# Nanobody replacements at an arginine-flanked site on a galactitol phosphotransferase IIB component

A loop arginine supplied the only charged side chain at an otherwise hydrophobic and mildly polar site on the target, the bacterial galactitol-specific phosphotransferase enzyme IIB component. All structures and binding changes described here were computed, not measured.

Target sequence: MKTYKILVSCGSGIATSTVIANRVKKLCEDNEIDVSIKQVKIVEVEKLAPDYDLIVSSTRVPNTVKTPSIFAISYLTGVNQEATDKEVVSKLKHIVEK

Starting nanobody: QVQLVESGGGLVQAGGSLRLSCAASRSVSDIFLMGWYRQAPGKQRELVADIESSGSTEYADSVKGRFTIARDNAKNTAYLQMNSLKPEDTAVYYCNAILDDPPVEVLWGQGTQVTVSS

Predicted starting complex, target first:
């Protein structure tokens, strides 16, 4: 059973990444997906991204980053959170495929 | 207590233009994201456009090329220029702001009606 490595990132403040990390952790537990989450600032993402399976971020990730990324502002606004949930699960399951 | 104040809505003919404004009720320095959402009767609220303090923007596919979001960071004000309006743009438009001070604050305006007549 694989443990997926997720970066949760934010701009200059750290409070938004905590909200997102908590939501992602609960979502993965509910879907029986083992995850390891690291919270970082967006400036650290480019260096760290190659070691991670998915990035979930409150700010937009640069196009130079190849690791799959999700703009998860819905977890802060409460608008359309289920679509973001589906995207997170889908991207993690896609990584598992075969 | 910070509130968002929207202005600029109203009734306009199809093909027309409106400019929405959204300002914080008092000075705050840490709004990292401002944007507009809209909600038509019987539909879910959806993102129209947002803009980060960096200037990075996003638009819903349905408004790309017609709407432009801008912000004045000194005034904590966001603007939505809506051109080539269509009847399907009819909705209540809500301003949104996210403050990244602990604790995270998510602010919503009370909404402004935009009605596009054919």
């Amino acid at each position: 059973m694989k443990t997926y490595k997720i970066l949760v990132s934010c701009g200059s403040g750290i409070a938004t990444s905590t909200v997102i990390a908590n939501r992602v952790k609960k979502l993965c537990e509910d879907n029986e997906i083992d995850v390891s989450i690291k919270q970082v600032k967006i400036v650290e993402v480019e260096k760290l991204a190659p070691d991670y399976d998915l990035i979930v971020s409150s700010t937009r990730v640069p196009n130079t980053v190849k690791t799959p990324s999700i703009f998860a502002i819905s977890y802060l606004t409460g608008v359309n959170q289920e679509a973001t949930d589906k995207e997170v699960v889908s991207k993690l399951k896609h990584i598992v495929e075969k | 207590q910070v509130q968002l104040v929207e202005s600029g809505g109203g009734l306009v003919q199809a093909g027309g233009s409106l400019r929405l404004s959204c300002a914080a009720s008092r000075s705050v320095s840490d709004i990292f994201l401002m944007g507009w959402y809209r909600q038509a009767p019987g539909k879910q609220r959806e993102l129209v456009a947002d803009i980060e303090s960096s200037g990075s923007t996003e638009y819903a596919d349905s408004v790309k090329g017609r709407f432009t979001i801008a912000r004045d960071n000194a005034k904590n004000t966001a603007y939505l220029q809506m051109n080539s309006l269509k009847p399907e743009d009819t909705a209540v438009y809500y301003c949104n702001a996210i403050l990244d001070d602990p604790p995270v604050e998510v602010l919503w305006g009370q909404g402004t009606q935009v009605t596009v007549s054919s």

Numbering is sequential along each chain, not an antibody scheme. Initially, the nanobody's Asp50 and Glu52 formed salt bridges with target Arg60. Its Phe32, Leu33, Ile98, Val106, Tyr37 and Trp108 covered target Ile73, Leu76, Thr77 and Val79, while its Asp100 and Val104 met target Gly13, Ala15 and Thr16, where a helix begins. Each mutant was made from and compared with the working design, the best so far. All replacements were in the nanobody.

## 1. p.Asp50Tyr + p.Pro102Ile

This CDR2 and CDR3 pair was predicted to be tolerated. Tyr50 hydrogen-bonded to the target's Ser58 backbone and lay against its Phe71 and Ile73, perhaps offsetting the loss of the salt bridges from Asp50 and Glu52. Ile102, like the proline, only grazed target Ala15. Neither replacement was kept.

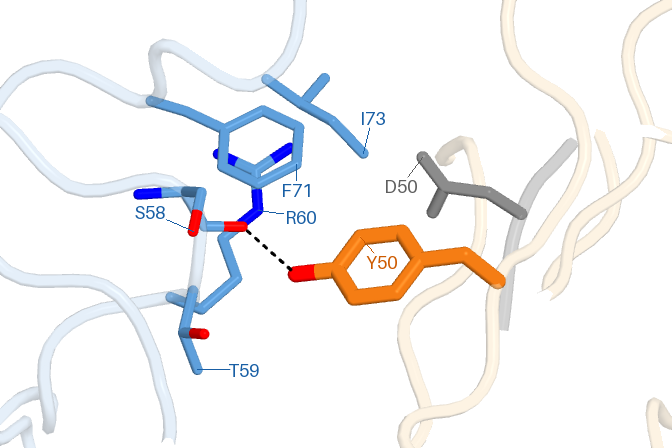
p.Asp50Tyr with target Ser58, Thr59, Arg60, Phe71 and Ile73; close-ups show old side chains gray, new ones orange and target residues blue. The close-ups each come from a single predicted structure, whose polar contacts are dashed; the text follows the consensus of the predictions, so the two can differ.

## 2. p.Glu52Phe + p.Val106Ser

Changing CDR2 and CDR3 together left the ranking about level. Phe52 retained only packing against target Thr59, and the salt bridges to Arg60 disappeared. Ser106 exchanged contact with target Leu76 for packing and a backbone hydrogen bond at Thr77. Gains may have balanced losses; the starting design stayed.

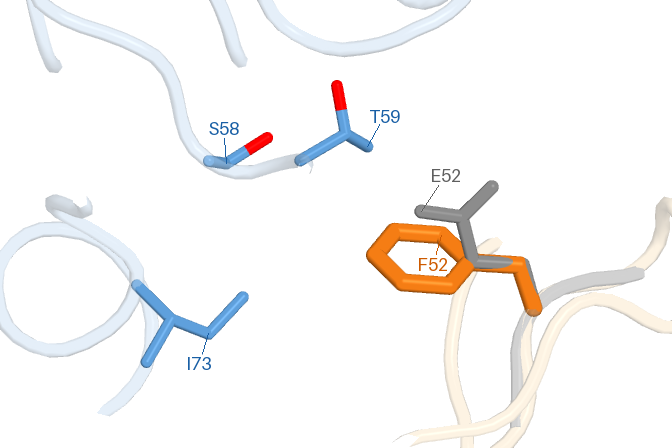
p.Glu52Phe with target Ser58, Thr59 and Ile73, the old binder superposed on the new pose.

## 3. p.Pro103Thr

This CDR3 replacement was predicted to improve binding and entered the working design. Proline had made no consistent contact, whereas threonine brushed target Ala15, which the nanobody's Asp100 now also contacted. Removing the rigid proline may have let the loop settle against the helix.

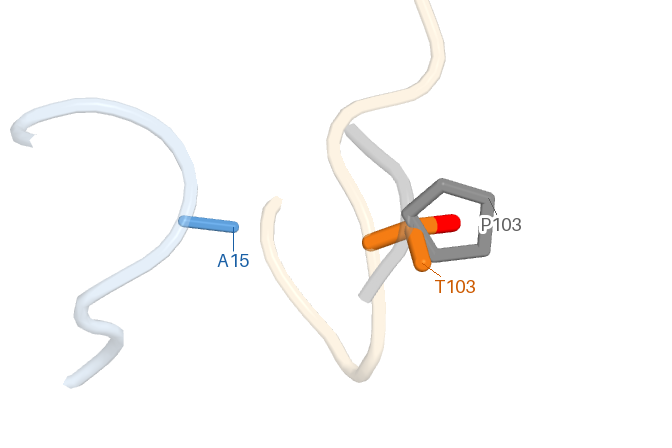
p.Pro103Thr beside target Ala15.

## 4. p.Asp30Gly + p.Leu99Arg

The mutant, altered in CDR1 and CDR3, ranked better, and both replacements were carried forward. Neither position consistently touched the target before or after, and Glu52 lost its hydrogen bond to target Thr59. The contacts did not explain the gain, nor could either replacement be credited alone.

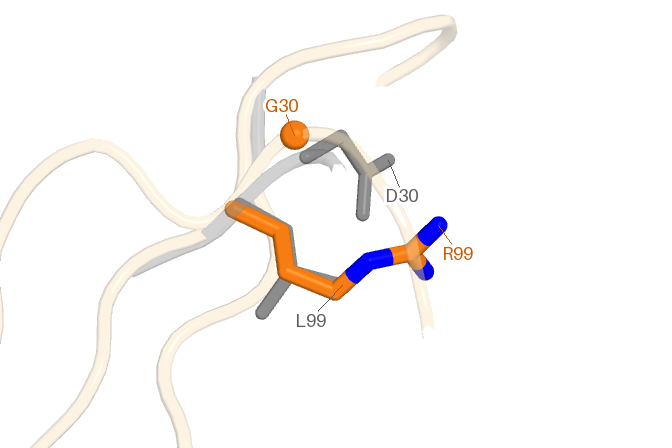
p.Asp30Gly + p.Leu99Arg, with no target residue near enough to draw.

## 5. p.Glu58Asp

Shortening this CDR2 acid was computed to be neutral and was not retained. Asp58 formed a salt bridge with target Arg60, which glutamate had only skimmed, while Val106 lost contact with target Leu76. Another acid on an already paired arginine apparently offered little.

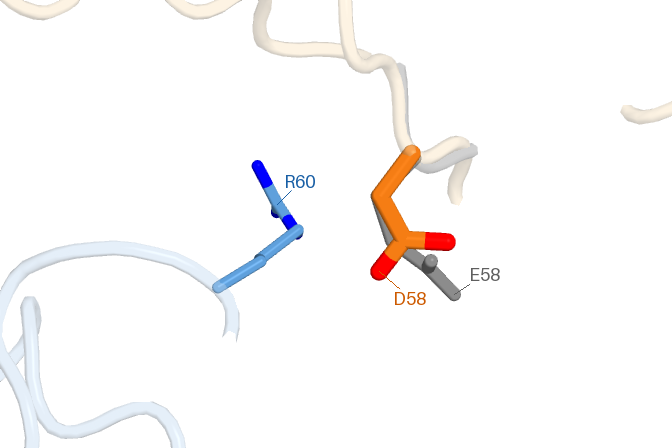
p.Glu58Asp beside target Arg60.

## 6. p.Asp100Asn

The amide at this CDR3 position was predicted to impair binding and was dropped. Aspartate had fitted against target Gly13 and Thr16, hydrogen-bonding to the latter; asparagine made only glancing contacts. Helix amino termini expose backbone NH groups that suit a carboxylate, which may explain the preference.

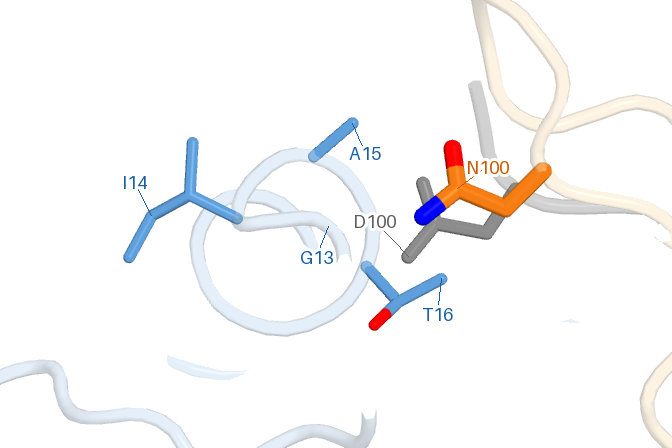
p.Asp100Asn with target Gly13, Ile14, Ala15 and Thr16.

## 7. p.Val104Met

This CDR3 mutant ranked worse, so valine stayed. Valine had rested against target Ala15 and Thr16, but methionine found no stable contact. A compact, branched side chain probably suited this surface better than a long, flexible one.

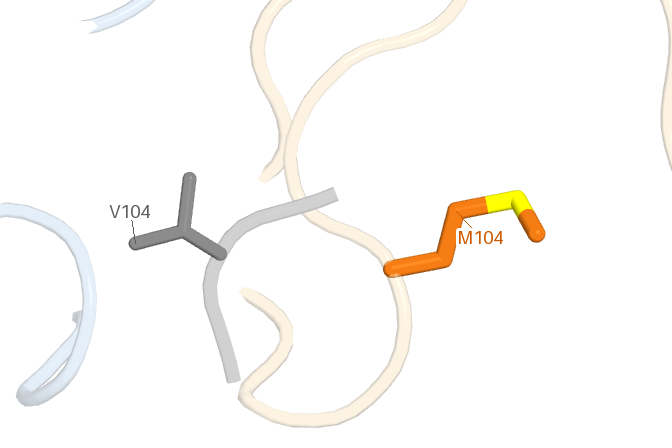
p.Val104Met, the old binder superposed on the new pose, with no target residue near enough to draw.

## 8. p.Phe32Trp + p.Leu33Arg

The CDR1 pair was computed to be strongly unfavorable and was discarded. Both original residues had contacted target Ile73. Trp32 left it and spread across target Cys10 to Ser12, Thr16, Ser58 and Leu76, while Arg33 kept it and hydrogen-bonded to the Ser58 backbone. However, Asp50 lost its salt bridge to Arg60, and Glu52 its hydrogen bond to that backbone. Added bulk, added positive charge or both may have disturbed the arginine's partners.

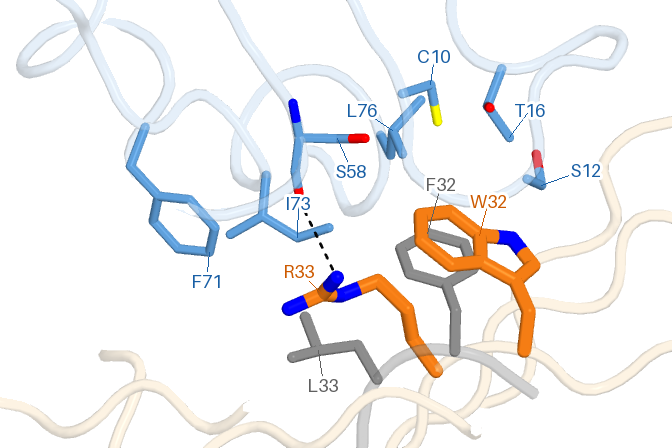
p.Phe32Trp + p.Leu33Arg with target Cys10, Ser12, Thr16, Ser58, Phe71, Ile73 and Leu76.

## 9. p.Glu52Gly

Removing this CDR2 side chain was predicted to diminish binding sharply, and glutamate was retained. Its salt bridge, packing and backbone hydrogen bond with target Arg60 all vanished. Unlike phenylalanine in mutant 2, glycine offered no substitute contact, suggesting that the position needed a side chain reaching this target loop.

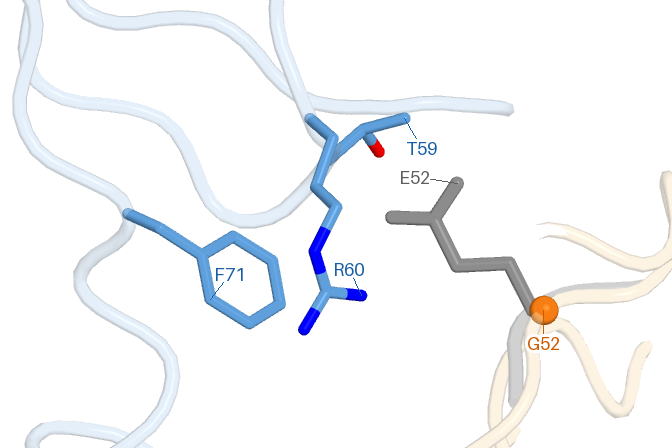
p.Glu52Gly with target Thr59, Arg60 and Phe71.

## 10. p.Asp50Gly

This CDR2 mutant ranked far worse and was set aside. Aspartate had paired with target Arg60; with glycine, the complex could not be modelled reliably. Losing the charge without gaining tyrosine's packing was a plausible cause.

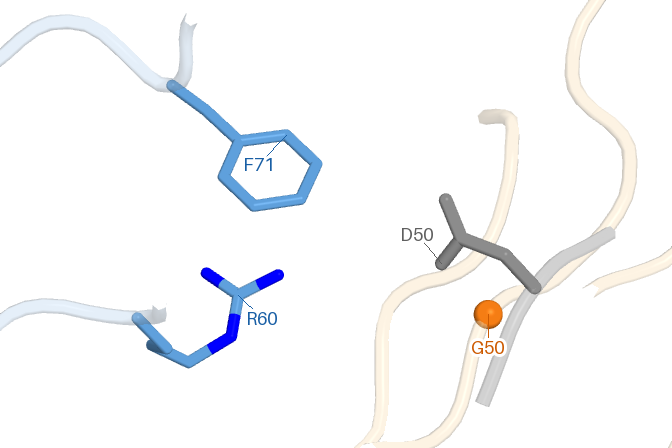
p.Asp50Gly with target Arg60 and Phe71.

## 11. p.Asn96Ile

Isoleucine at the base of CDR3 was predicted to be tolerated but was not adopted. It sat more firmly against target Thr77 than asparagine had, while Val106 lost contact with target Leu76. The added hydrophobic contact brought no net benefit.

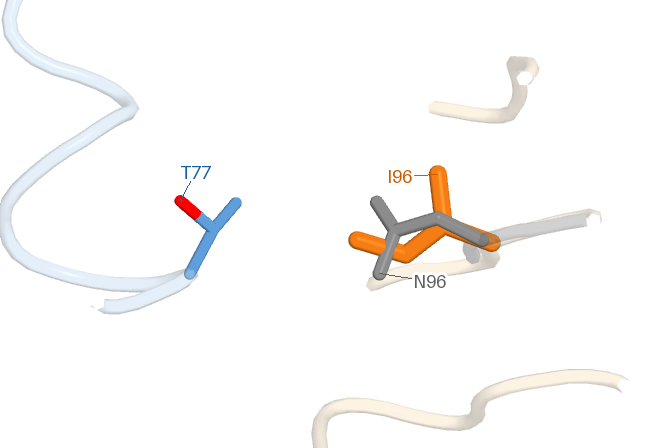
p.Asn96Ile beside target Thr77.

## 12. p.Asp100His

Histidine in CDR3 was computed to be unfavorable, and aspartate stayed. The ring lay against target Gly13 and Ala15 but lacked the hydrogen bond to Thr16, and Phe32 lost contact with target Ile73. As with asparagine, the result suggested that the helix end preferred a small acid.

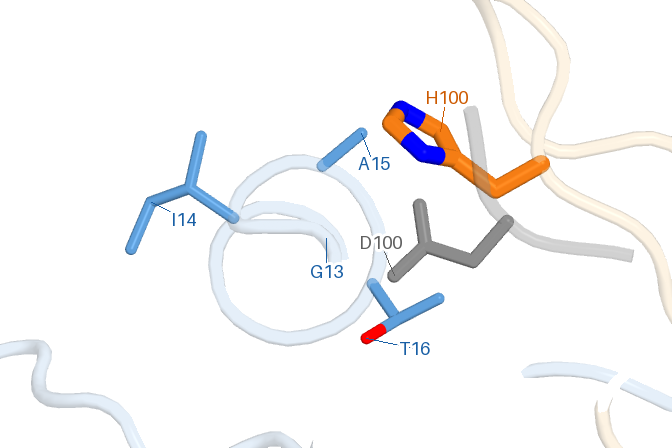
p.Asp100His with target Gly13, Ile14, Ala15 and Thr16.

## 13. p.Asp50Asn

This CDR2 replacement was predicted to be damaging and was rejected. Asparagine only brushed target Phe71 and Ile73, and neither it nor Glu52 formed a salt bridge with Arg60. It supplied neither aspartate's charge nor tyrosine's aromatic surface, which probably accounted for the loss.

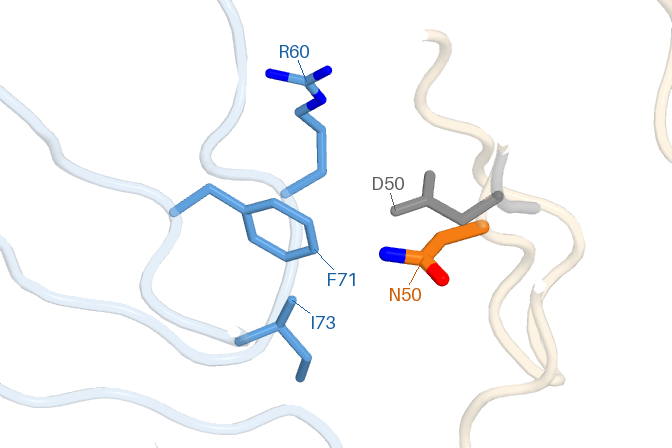
p.Asp50Asn with target Arg60, Phe71 and Ile73.

## 14. p.Asn96Gln

Lengthening this CDR3 amide was predicted to impair binding, so asparagine remained. Both residues merely grazed target Thr77. Val106 lost target Leu76, but that had also happened in level-ranking mutants, leaving the decline unexplained.

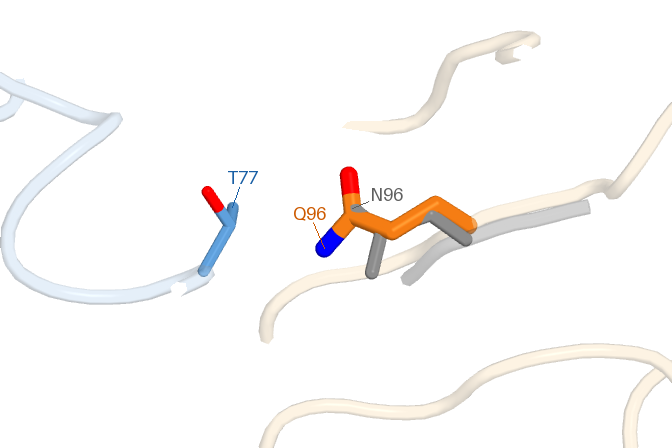
p.Asn96Gln beside target Thr77.

## 15. p.Thr103Ser

The CDR3 mutant ranked about the same, and threonine was kept. Serine preserved the light touch on target Ala15. Threonine's methyl group thus seemed dispensable, consistent with the earlier gain arising from proline's removal.

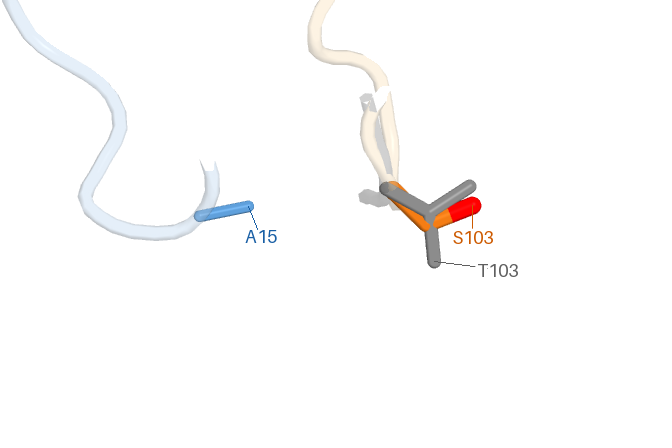
p.Thr103Ser beside target Ala15.

## 16. p.Val106Gly

Glycine here in CDR3 was computed to be highly unfavorable and was not kept. Valine had contacted target Leu76, and without it no dependable binding pose emerged. Because that contact had been lost harmlessly elsewhere, and serine was tolerated in mutant 2, excess loop flexibility was a likelier cause.

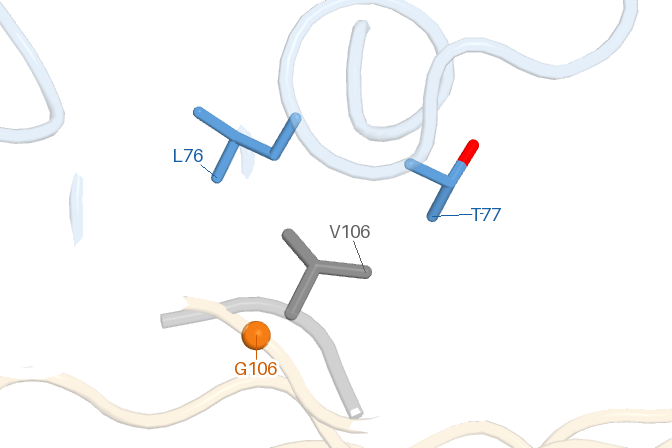
p.Val106Gly with target Leu76 and Thr77.

## 17. p.Glu58Gly

This CDR2 replacement was predicted to boost binding and joined the working design. Position 58 remained in marginal contact with target Arg60, and Val106 lost contact with target Leu76. No new interaction explained the gain, although, as in mutant 5, an acid here appeared unnecessary.

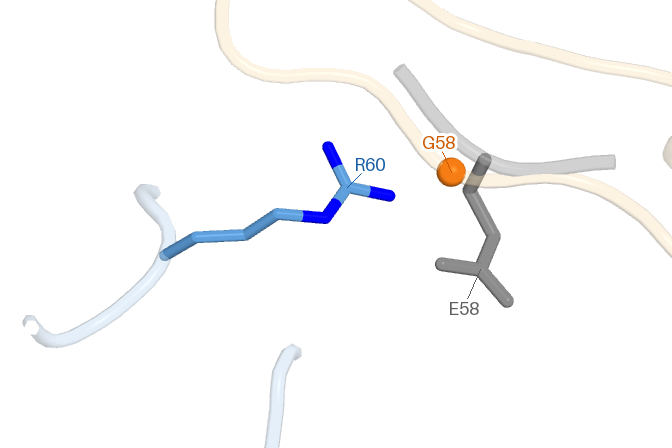
p.Glu58Gly beside target Arg60.

## 18. p.Leu33Thr + p.Ser56Thr

The mutant, changed in CDR1 and CDR2, ranked worse and was not adopted. Leu33 had by then spanned target Phe71 and Ile73, whereas Thr33 reached only Ile73. Thr56 met target Arg60 more closely than serine had, but Glu52 lost its salt bridge. Reduced hydrophobic cover, crowding of the arginine or both may have been responsible.

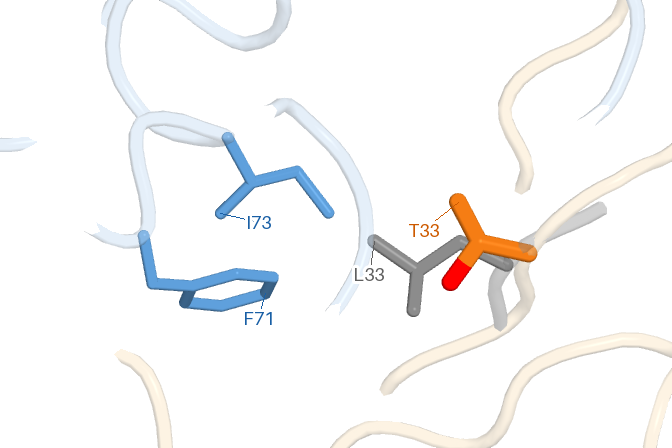
p.Leu33Thr with target Phe71 and Ile73.

## Final design and target preferences

The best design carried p.Asp30Gly + p.Glu58Gly + p.Leu99Arg + p.Pro103Thr. It ranked far better than the start, with a confidently predicted interface.

Final nanobody: QVQLVESGGGLVQAGGSLRLSCAASRSVSGIFLMGWYRQAPGKQRELVADIESSGSTGYADSVKGRFTIARDNAKNTAYLQMNSLKPEDTAVYYCNAIRDDPTVEVLWGQGTQVTVSS

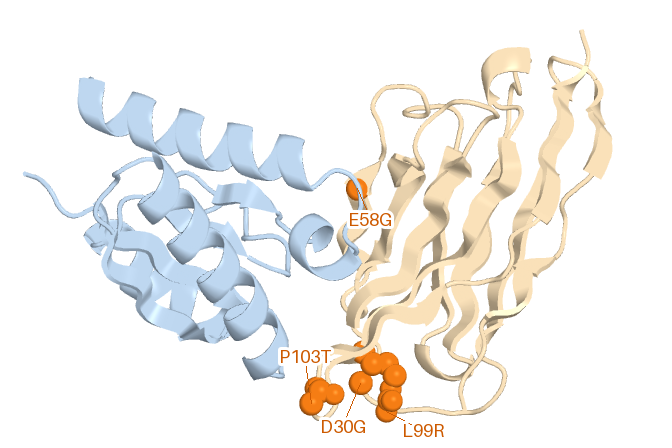
The final complex, with the target pale blue, the nanobody pale orange and side chains that differ from the start as orange spheres.

The predictions favored acids at nanobody positions 50 and 52 facing target Arg60, although aromatics were tolerated there within double mutants. At the start of the target helix, they favored Asp100 for hydrogen bonding to the Thr16 backbone and compact Val104 against Ala15 and Thr16. Hydrophobic Phe32, Leu33 and Ile98 covered the target's Phe71, Ile73 and Leu76, while framework Tyr37 and Trp108 met its Val79; of these, positions 37, 98 and 108 were never varied.

The predicted gains came from the margins, including a small hydroxyl side chain at 103 and glycine at 58. The predictions disfavored glycine at 50, 52 or 106, asparagine at 50 or 100, histidine at 100, methionine at 104, glutamine at 96, and the pairs Trp32 with Arg33 and Thr33 with Thr56.